# Designing a minibinder against BolA

The binder covers a surface of the gammaproteobacterial cell division protein BolA where a sheet edge runs beside a helical stretch, offering backbone hydrogen bonds and a mix of polar and nonpolar side chains.

Target: MQANELQQVLESKLTDCQVIVNGDDGRHFEVIAIGEVFATLSPVKKQQHVYSGLNELISSGAVHAVQIRTYTPEQWKDAEKLRVG

Starting binder, 94 residues: GNENRVFAALVIARAGGEEVGIAFRAEPRELRPELREVAAILFRELAGSSDLSRATLTVIVESPDISEEERRRVRREVRRILRELFRELAREAQ

Computed backbone of the complex, before any changes:
Amino acid sequence: MQANELQQVLESKLTDCQVIVNGDDGRHFEVIAIGEVFATLSPVKKQQHVYSGLNELISSGAVHAVQIRTYTPEQWKDAEKLRVG
Amino acid sequence: GNENRVFAALVIARAGGEEVGIAFRAEPRELRPELREVAAILFRELAGSSDLSRATLTVIVESPDISEEERRRVRREVRRILRELFRELAREAQ
Repeated sequence: MQANELQQVLESKLTDCQVIVNGDDGRHFEVIAIGEVFATLSPVKKQQHVYSGLNELISSGAVHAVQIRTYTPEQWKDAEKLRVG
Repeated sequence: GNENRVFAALVIARAGGEEVGIAFRAEPRELRPELREVAAILFRELAGSSDLSRATLTVIVESPDISEEERRRVRREVRRILRELFRELAREAQ
């Protein structure tokens, strides 16, 4: 599965988040989820929220491993600067 | 139970104010190959020589097709194997 395909799937499942997917090997991905929903969730619950969109893809073998990062929009504003430039 | 089933699992590691979550494909009878990749990511993201031995590891297995006994076994084994792999990676980094 390619990163852009995974991104489209996750955006359809996680309608409360902007989703960015990075990955070059079709097996291992980094998923960045950005949403106000993360402002009120515990660390575990933030991860579970994104994981809920990945469960079937991983169990079916479409993807193998996904690193998950979560941000509120305000947190992403700062983090985005560090990743771009 | 369904020990031959492959399912998704989530590991959340927290150490030193950092948090990394990794969702991965779990094969209950052969966890180590996938966990090698997971451990390498966690080691890199949580700063290789820092105190991963004290990291809080939360393991979540959400599959309707496995028994609670098998779920507990997988959680226990994932934690055990990851801690072994962290020690191996720490030794290699010396």

All structures and binding outcomes here are computed, with none measured by experiment. Each mutant is built on and compared with the baseline, the best design so far. Residues belong to the binder unless marked as the target's.

## A8->V + A23->L + E34->H + E45->S

A8 and A23 touch target Y51, E34 hydrogen-bonds to target H64, and E45 pairs with target R69. What would you anticipate from these mutations?

Result: Essentially no predicted change, so the baseline stays. L23 reaches target L54 and I58, but the H64 bond and R69 salt bridge go. Added nonpolar contact may offset the polar losses.

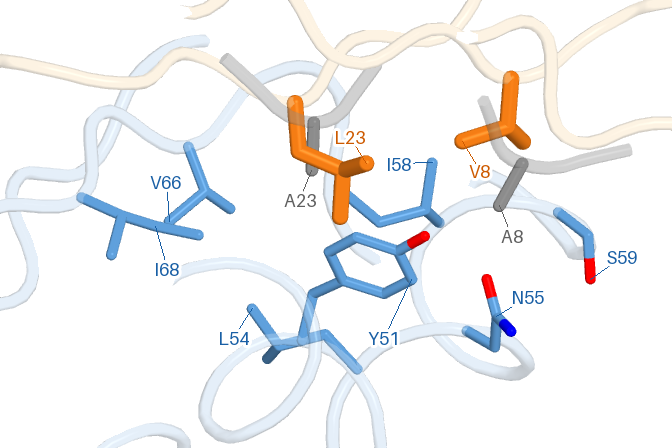
A23->L and A8->V near target Y51 and I58, with old side chains gray, new ones orange and target residues blue. Each close-up shows one of several predicted models, with close polar atoms joined by dashes; the discussion ignores those that don't recur across predictions.

## F24->I + R25->H + E45->S + E62->N

F24 grazes target A65, while R25, E45 and E62 contact target I58, R69 and Y51, respectively. Does this mutant help or hurt binding?

Result: It is predicted to hurt. H25 and N62 keep those neighbors and I24 settles against target A65, but S45 drops the salt bridge. The previous mutant tolerates that loss, so the cause is unclear.

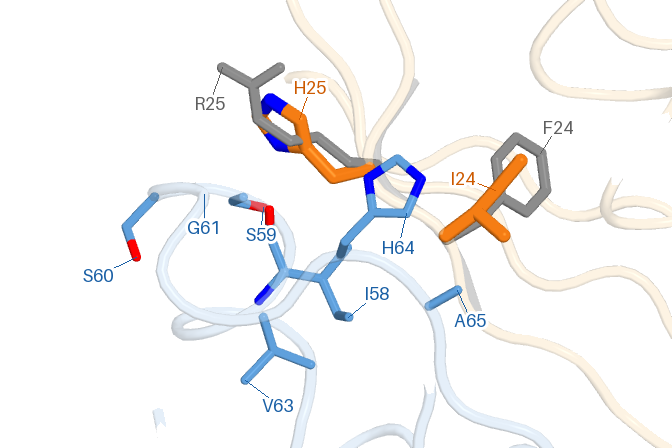
R25->H and F24->I beside target I58, H64 and A65.

## R25->N + E37->T

R25, in strand 2, rests on target I58, and E37, in helix 1, hydrogen-bonds to target H28. Are these mutations tolerated?

Result: No, predicted affinity falls. N25 still meets target I58, but T37 loses the H28 bond, perhaps because threonine is too short.

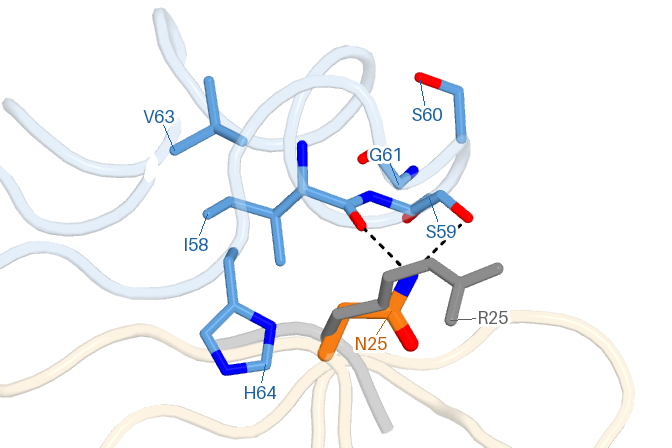
R25->N beside target I58 and H64.

## R14->E + G21->L + R25->I + E34->K

R14 brushes target P43, G21 and R25 pair with the target backbone, and E34 bonds to target H64. Where should this mutant rank?

Result: Far below the baseline in predicted binding, with no reliable bound arrangement. Leucine may crowd the paired strands, though either charge reversal or I25 could contribute.

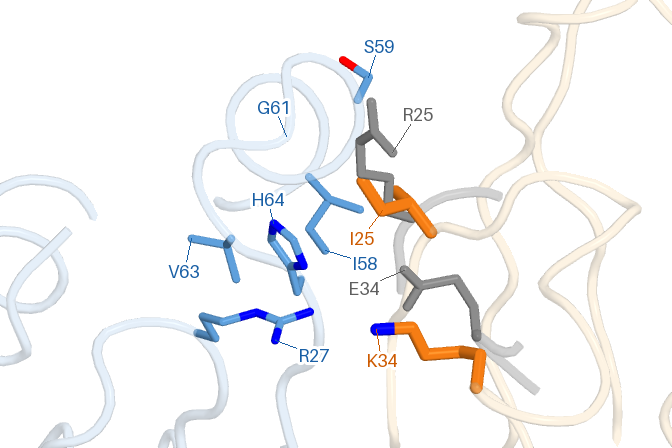
R25->I and E34->K with target I58 and H64.

## I12->F + R14->G

In strand 1, I12 lies against target V44 and Q47, and R14 skims target P43. What outcome would you expect?

Result: A large predicted decline. Neither new residue holds a contact, and L10 leaves target Y51. A bulky ring and a flexible glycine may together unsettle the strand.

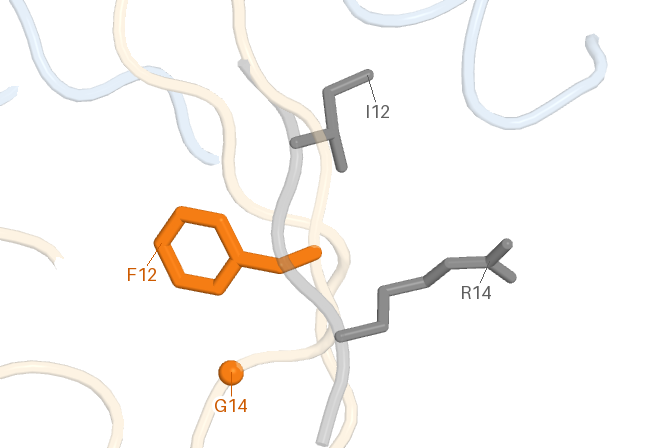
I12->F and R14->G, with the old binder overlaid on the new pose and no target residue near enough to draw.

## E19->Y + I22->D

E19 touches target P43 and bonds to its Q47, while I22 only grazes the target's edge strand. Do these mutations help or hurt?

Result: They hurt predicted binding badly, leaving no dependable model of the complex. Aspartate suits strands poorly and may destabilize strand 2, although the tyrosine's effect cannot be separated.

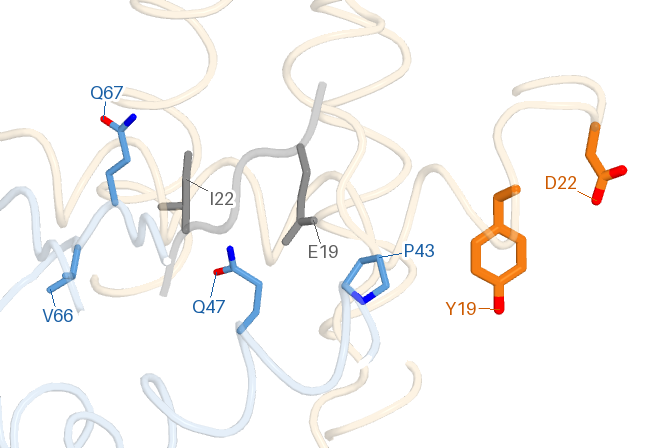
E19->Y and I22->D, overlaid on the earlier pose near target P43, Q47 and Q67.

## A8->Y + R54->K + E62->M

A8 contacts target Y51, N55 and I58, and E62 shares the first two. R54 sits in a loop without steady target contact. Does affinity survive?

Result: Yes, predicted affinity even improves, making this the baseline. Y8 lies against target I58 and S59, M62 meets target Y51, and K54 stays unengaged. Methionine may suit the aromatic ring better than a charged glutamate.

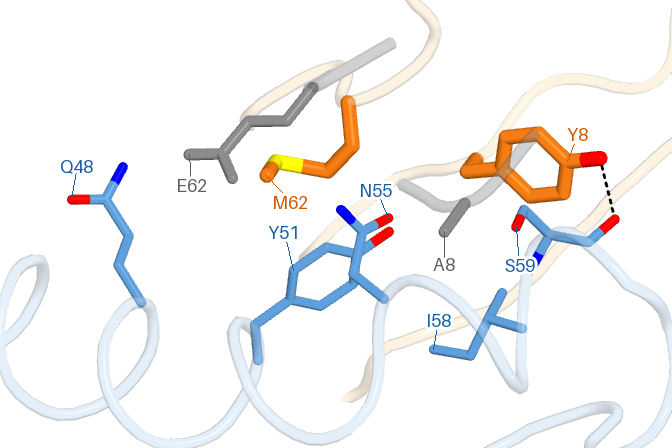
A8->Y and E62->M near target Y51, I58 and S59.

## Y8->N + E19->H + A23->I + E37->L

Y8 touches target I58, A23 touches target Y51, and E19 and E37 form salt bridges with target K46 and R27. How should this mutant rank?

Result: Far below the baseline in modeled binding. N8 gains hydrogen bonds and I23 adds packing, but both salt bridges vanish and L37 cannot hydrogen-bond to target H28. Those losses may outweigh the gains.

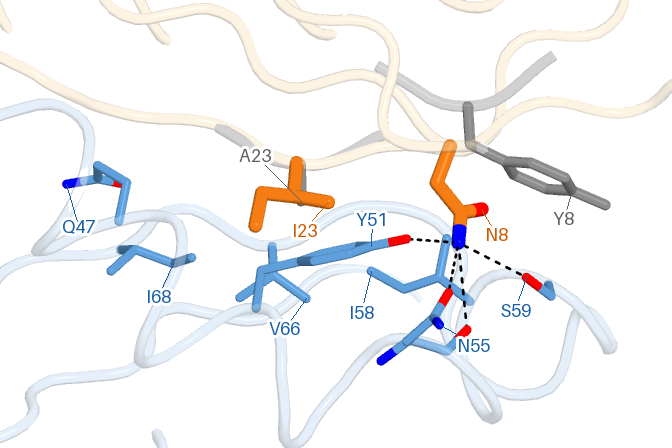
A23->I and Y8->N near target Y51, I58 and S59.

## F24->Y + E45->D + I60->G

F24 grazes target A65, E45 engages target Q67 and R69, and I60 touches target V44. What would you anticipate for binding?

Result: A steep predicted decline. Y24 meets target A65 and D45 keeps the salt bridge, but G60 loses contact. Glycine may also loosen strand 3.

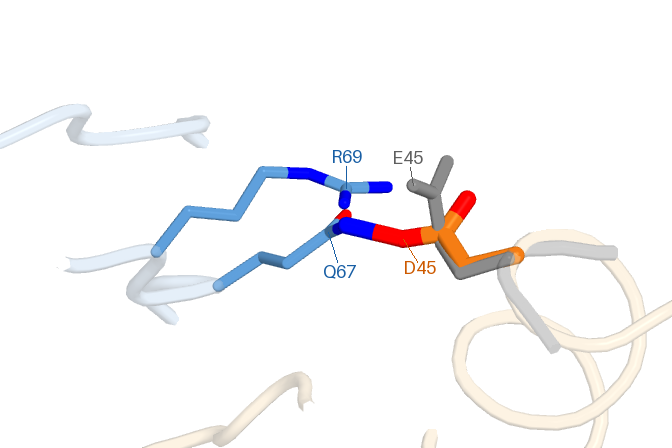
E45->D beside target Q67 and R69.

## Y8->E + E19->Q + I22->V + I41->T

Y8 rests on target I58 and S59, and E19 pairs with target K46. I41 contacts target H28 and Q67, the latter also grazed by I22. Is this combination helpful or harmful?

Result: Helpful, by prediction, and it becomes the baseline. E8 hydrogen-bonds to target S59 and Q19 to the backbone of target P43, while V22 and T41 touch target Q67. Well-placed polar groups may explain the gain.

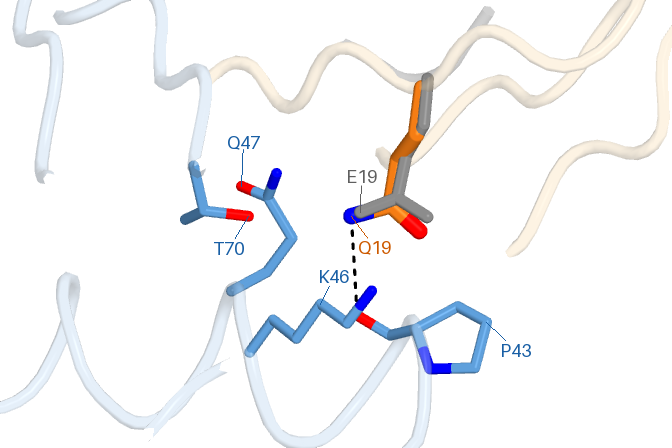
E19->Q near target P43, K46 and Q47.

## E8->V + L10->F + R14->M + A23->L

E8, L10, R14 and A23 contact target S59, Q47, P43 and Y51, respectively. Can they change without costing affinity?

Result: No, computed affinity drops. L23 again reaches target L54 and I58, but positions 8, 10, 12 and 14 all disengage, suggesting that strand 1 shifts.

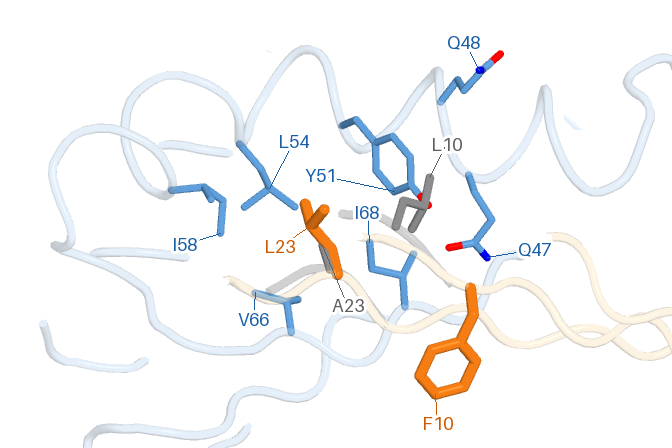
A23->L and L10->F with target Q47, Y51 and L54.

## E8->R + I12->L + R14->H + E18->L

E8 bonds to target S59, I12 and R14 cover target V44 and P43, and E18 pairs with target R69. Where does this mutant stand?

Result: Far below the baseline in predicted binding. R8 and L12 gain neighbors, but H14 and L18 lose theirs. Giving up a salt bridge and position 14's contact may be responsible.

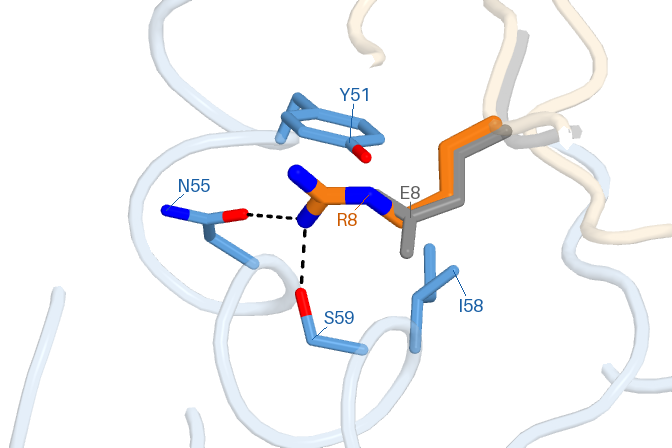
E8->R near target N55, I58 and S59.

## A9->L + R14->Q

In strand 1, A9 has no lasting target contact and R14 leans on target P43. What outcome would you expect?

Result: A predicted improvement, carried forward as the baseline. Q14 retains target P43, L9 stays off the target, and Q19 gains a hydrogen bond to target Q47. The benefit may be indirect, as the mutated residues' own contacts do not explain it.

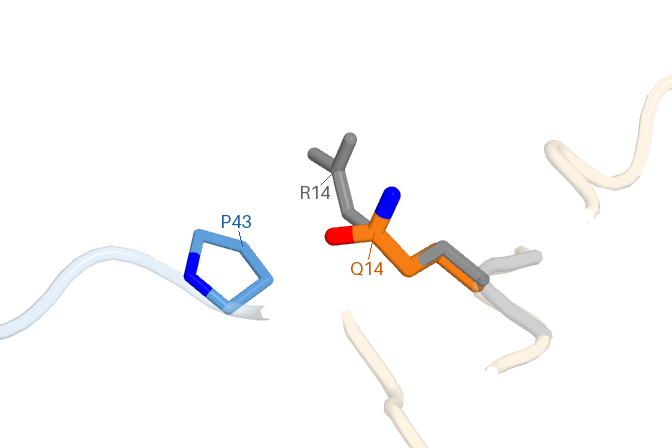
R14->Q beside target P43.

## G21->A + F24->W + R25->D

G21 and R25 pair with the backbones of target I68 and H64, and F24 touches target A65. Does this mutant help or hurt?

Result: It greatly hurts predicted binding. The pairing persists, and A21 and W24 add contacts, but D25 loses the bond to target I58 and E34 its bond to target H64. Crowding or the reversed charge could be responsible.

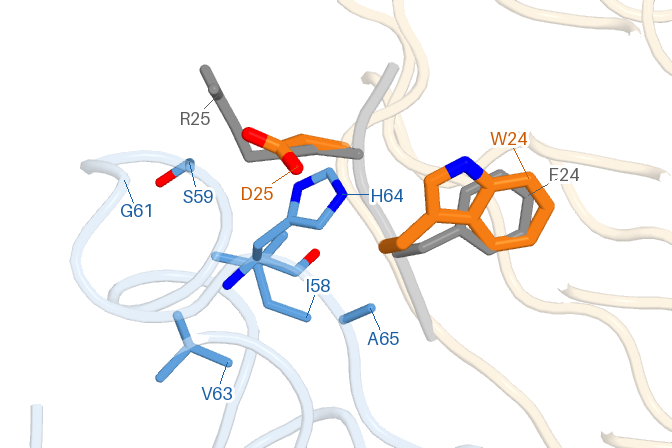
R25->D and F24->W near target I58, H64 and A65.

## E37->R + S49->Y

E37 hydrogen-bonds to target H28, while loop residue S49 has no stable target partner. Are these mutations tolerated?

Result: Yes, with predicted affinity about unchanged, and the baseline stays. Y49 remains unengaged, and R37 lies against target H28, perhaps compensating for the lost bond.

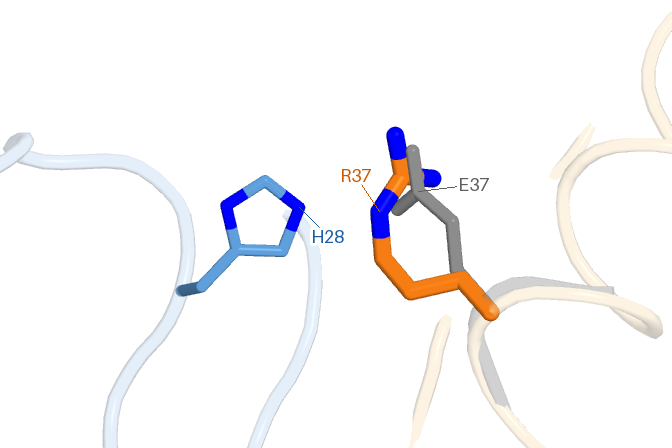
E37->R beside target H28.

## R25->Q + E45->Y

R25 reaches target I58 and G61, and E45 bonds to target Q67 and R69. How should this mutant rank?

Result: Below the baseline in computed binding. Q25 no longer reaches target G61. Y45 touches target R69, but the salt bridges from positions 18 and 45 disappear, a plausible cause of the decline.

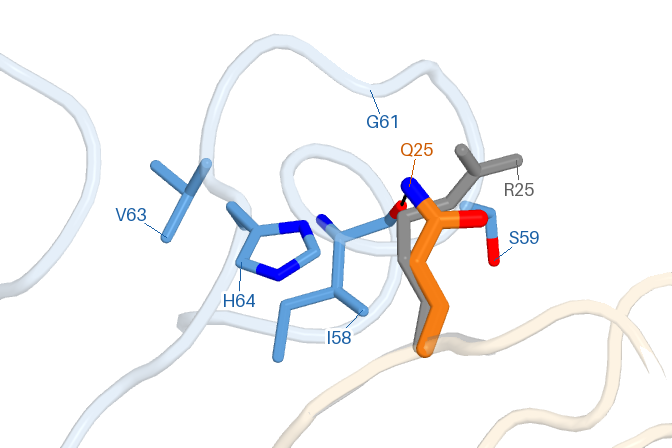
R25->Q near target I58, G61 and H64.

## What BolA wants from a binder

The best design comes from the A9->L + R14->Q mutant and is predicted to bind far better than the start. Altogether it carries A8->E + A9->L + R14->Q + E19->Q + I22->V + I41->T + R54->K + E62->M.

Final binder: GNENRVFELLVIAQAGGEQVGVAFRAEPRELRPELREVAATLFRELAGSSDLSKATLTVIVMSPDISEEERRRVRREVRRILRELFRELAREAQ

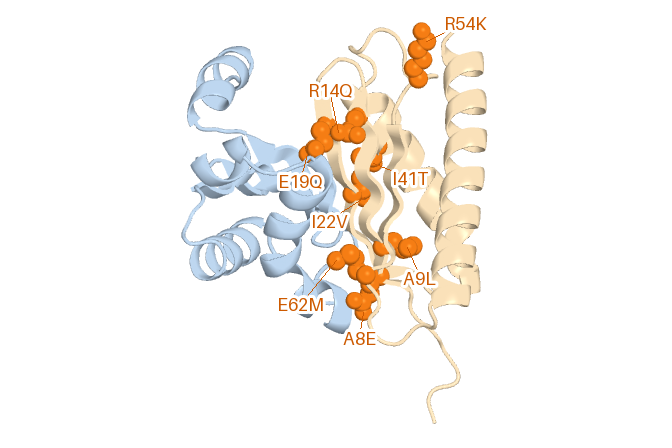
The final complex, with the target pale blue, the binder pale orange and side chains changed from the start as orange spheres.

The predictions favor a binder that extends the target's sheet, with G21, A23 and R25 pairing along the backbones of target I68, V66 and H64. Because mutations always come in groups, individual side-chain preferences are inferences.

Along the target's helical stretch, the models favor medium-sized nonpolar residues at positions 10, 12, 60 and 62. Around these, they favor a hydrogen-bonding residue at 8 for target S59 and glutamines at 14 and 19 beside target P43. On the sheet side, the preferred design has glutamates at 18 and 45 facing target R69 and another at 34 for target H64.

The predictions argue against enlarging G21, replacing R25, or placing aromatics at 10 or 12, aspartate at 22, or glycine at 14 or 60. Larger residues at 23 add contacts, yet no mutant carrying one improves predicted binding.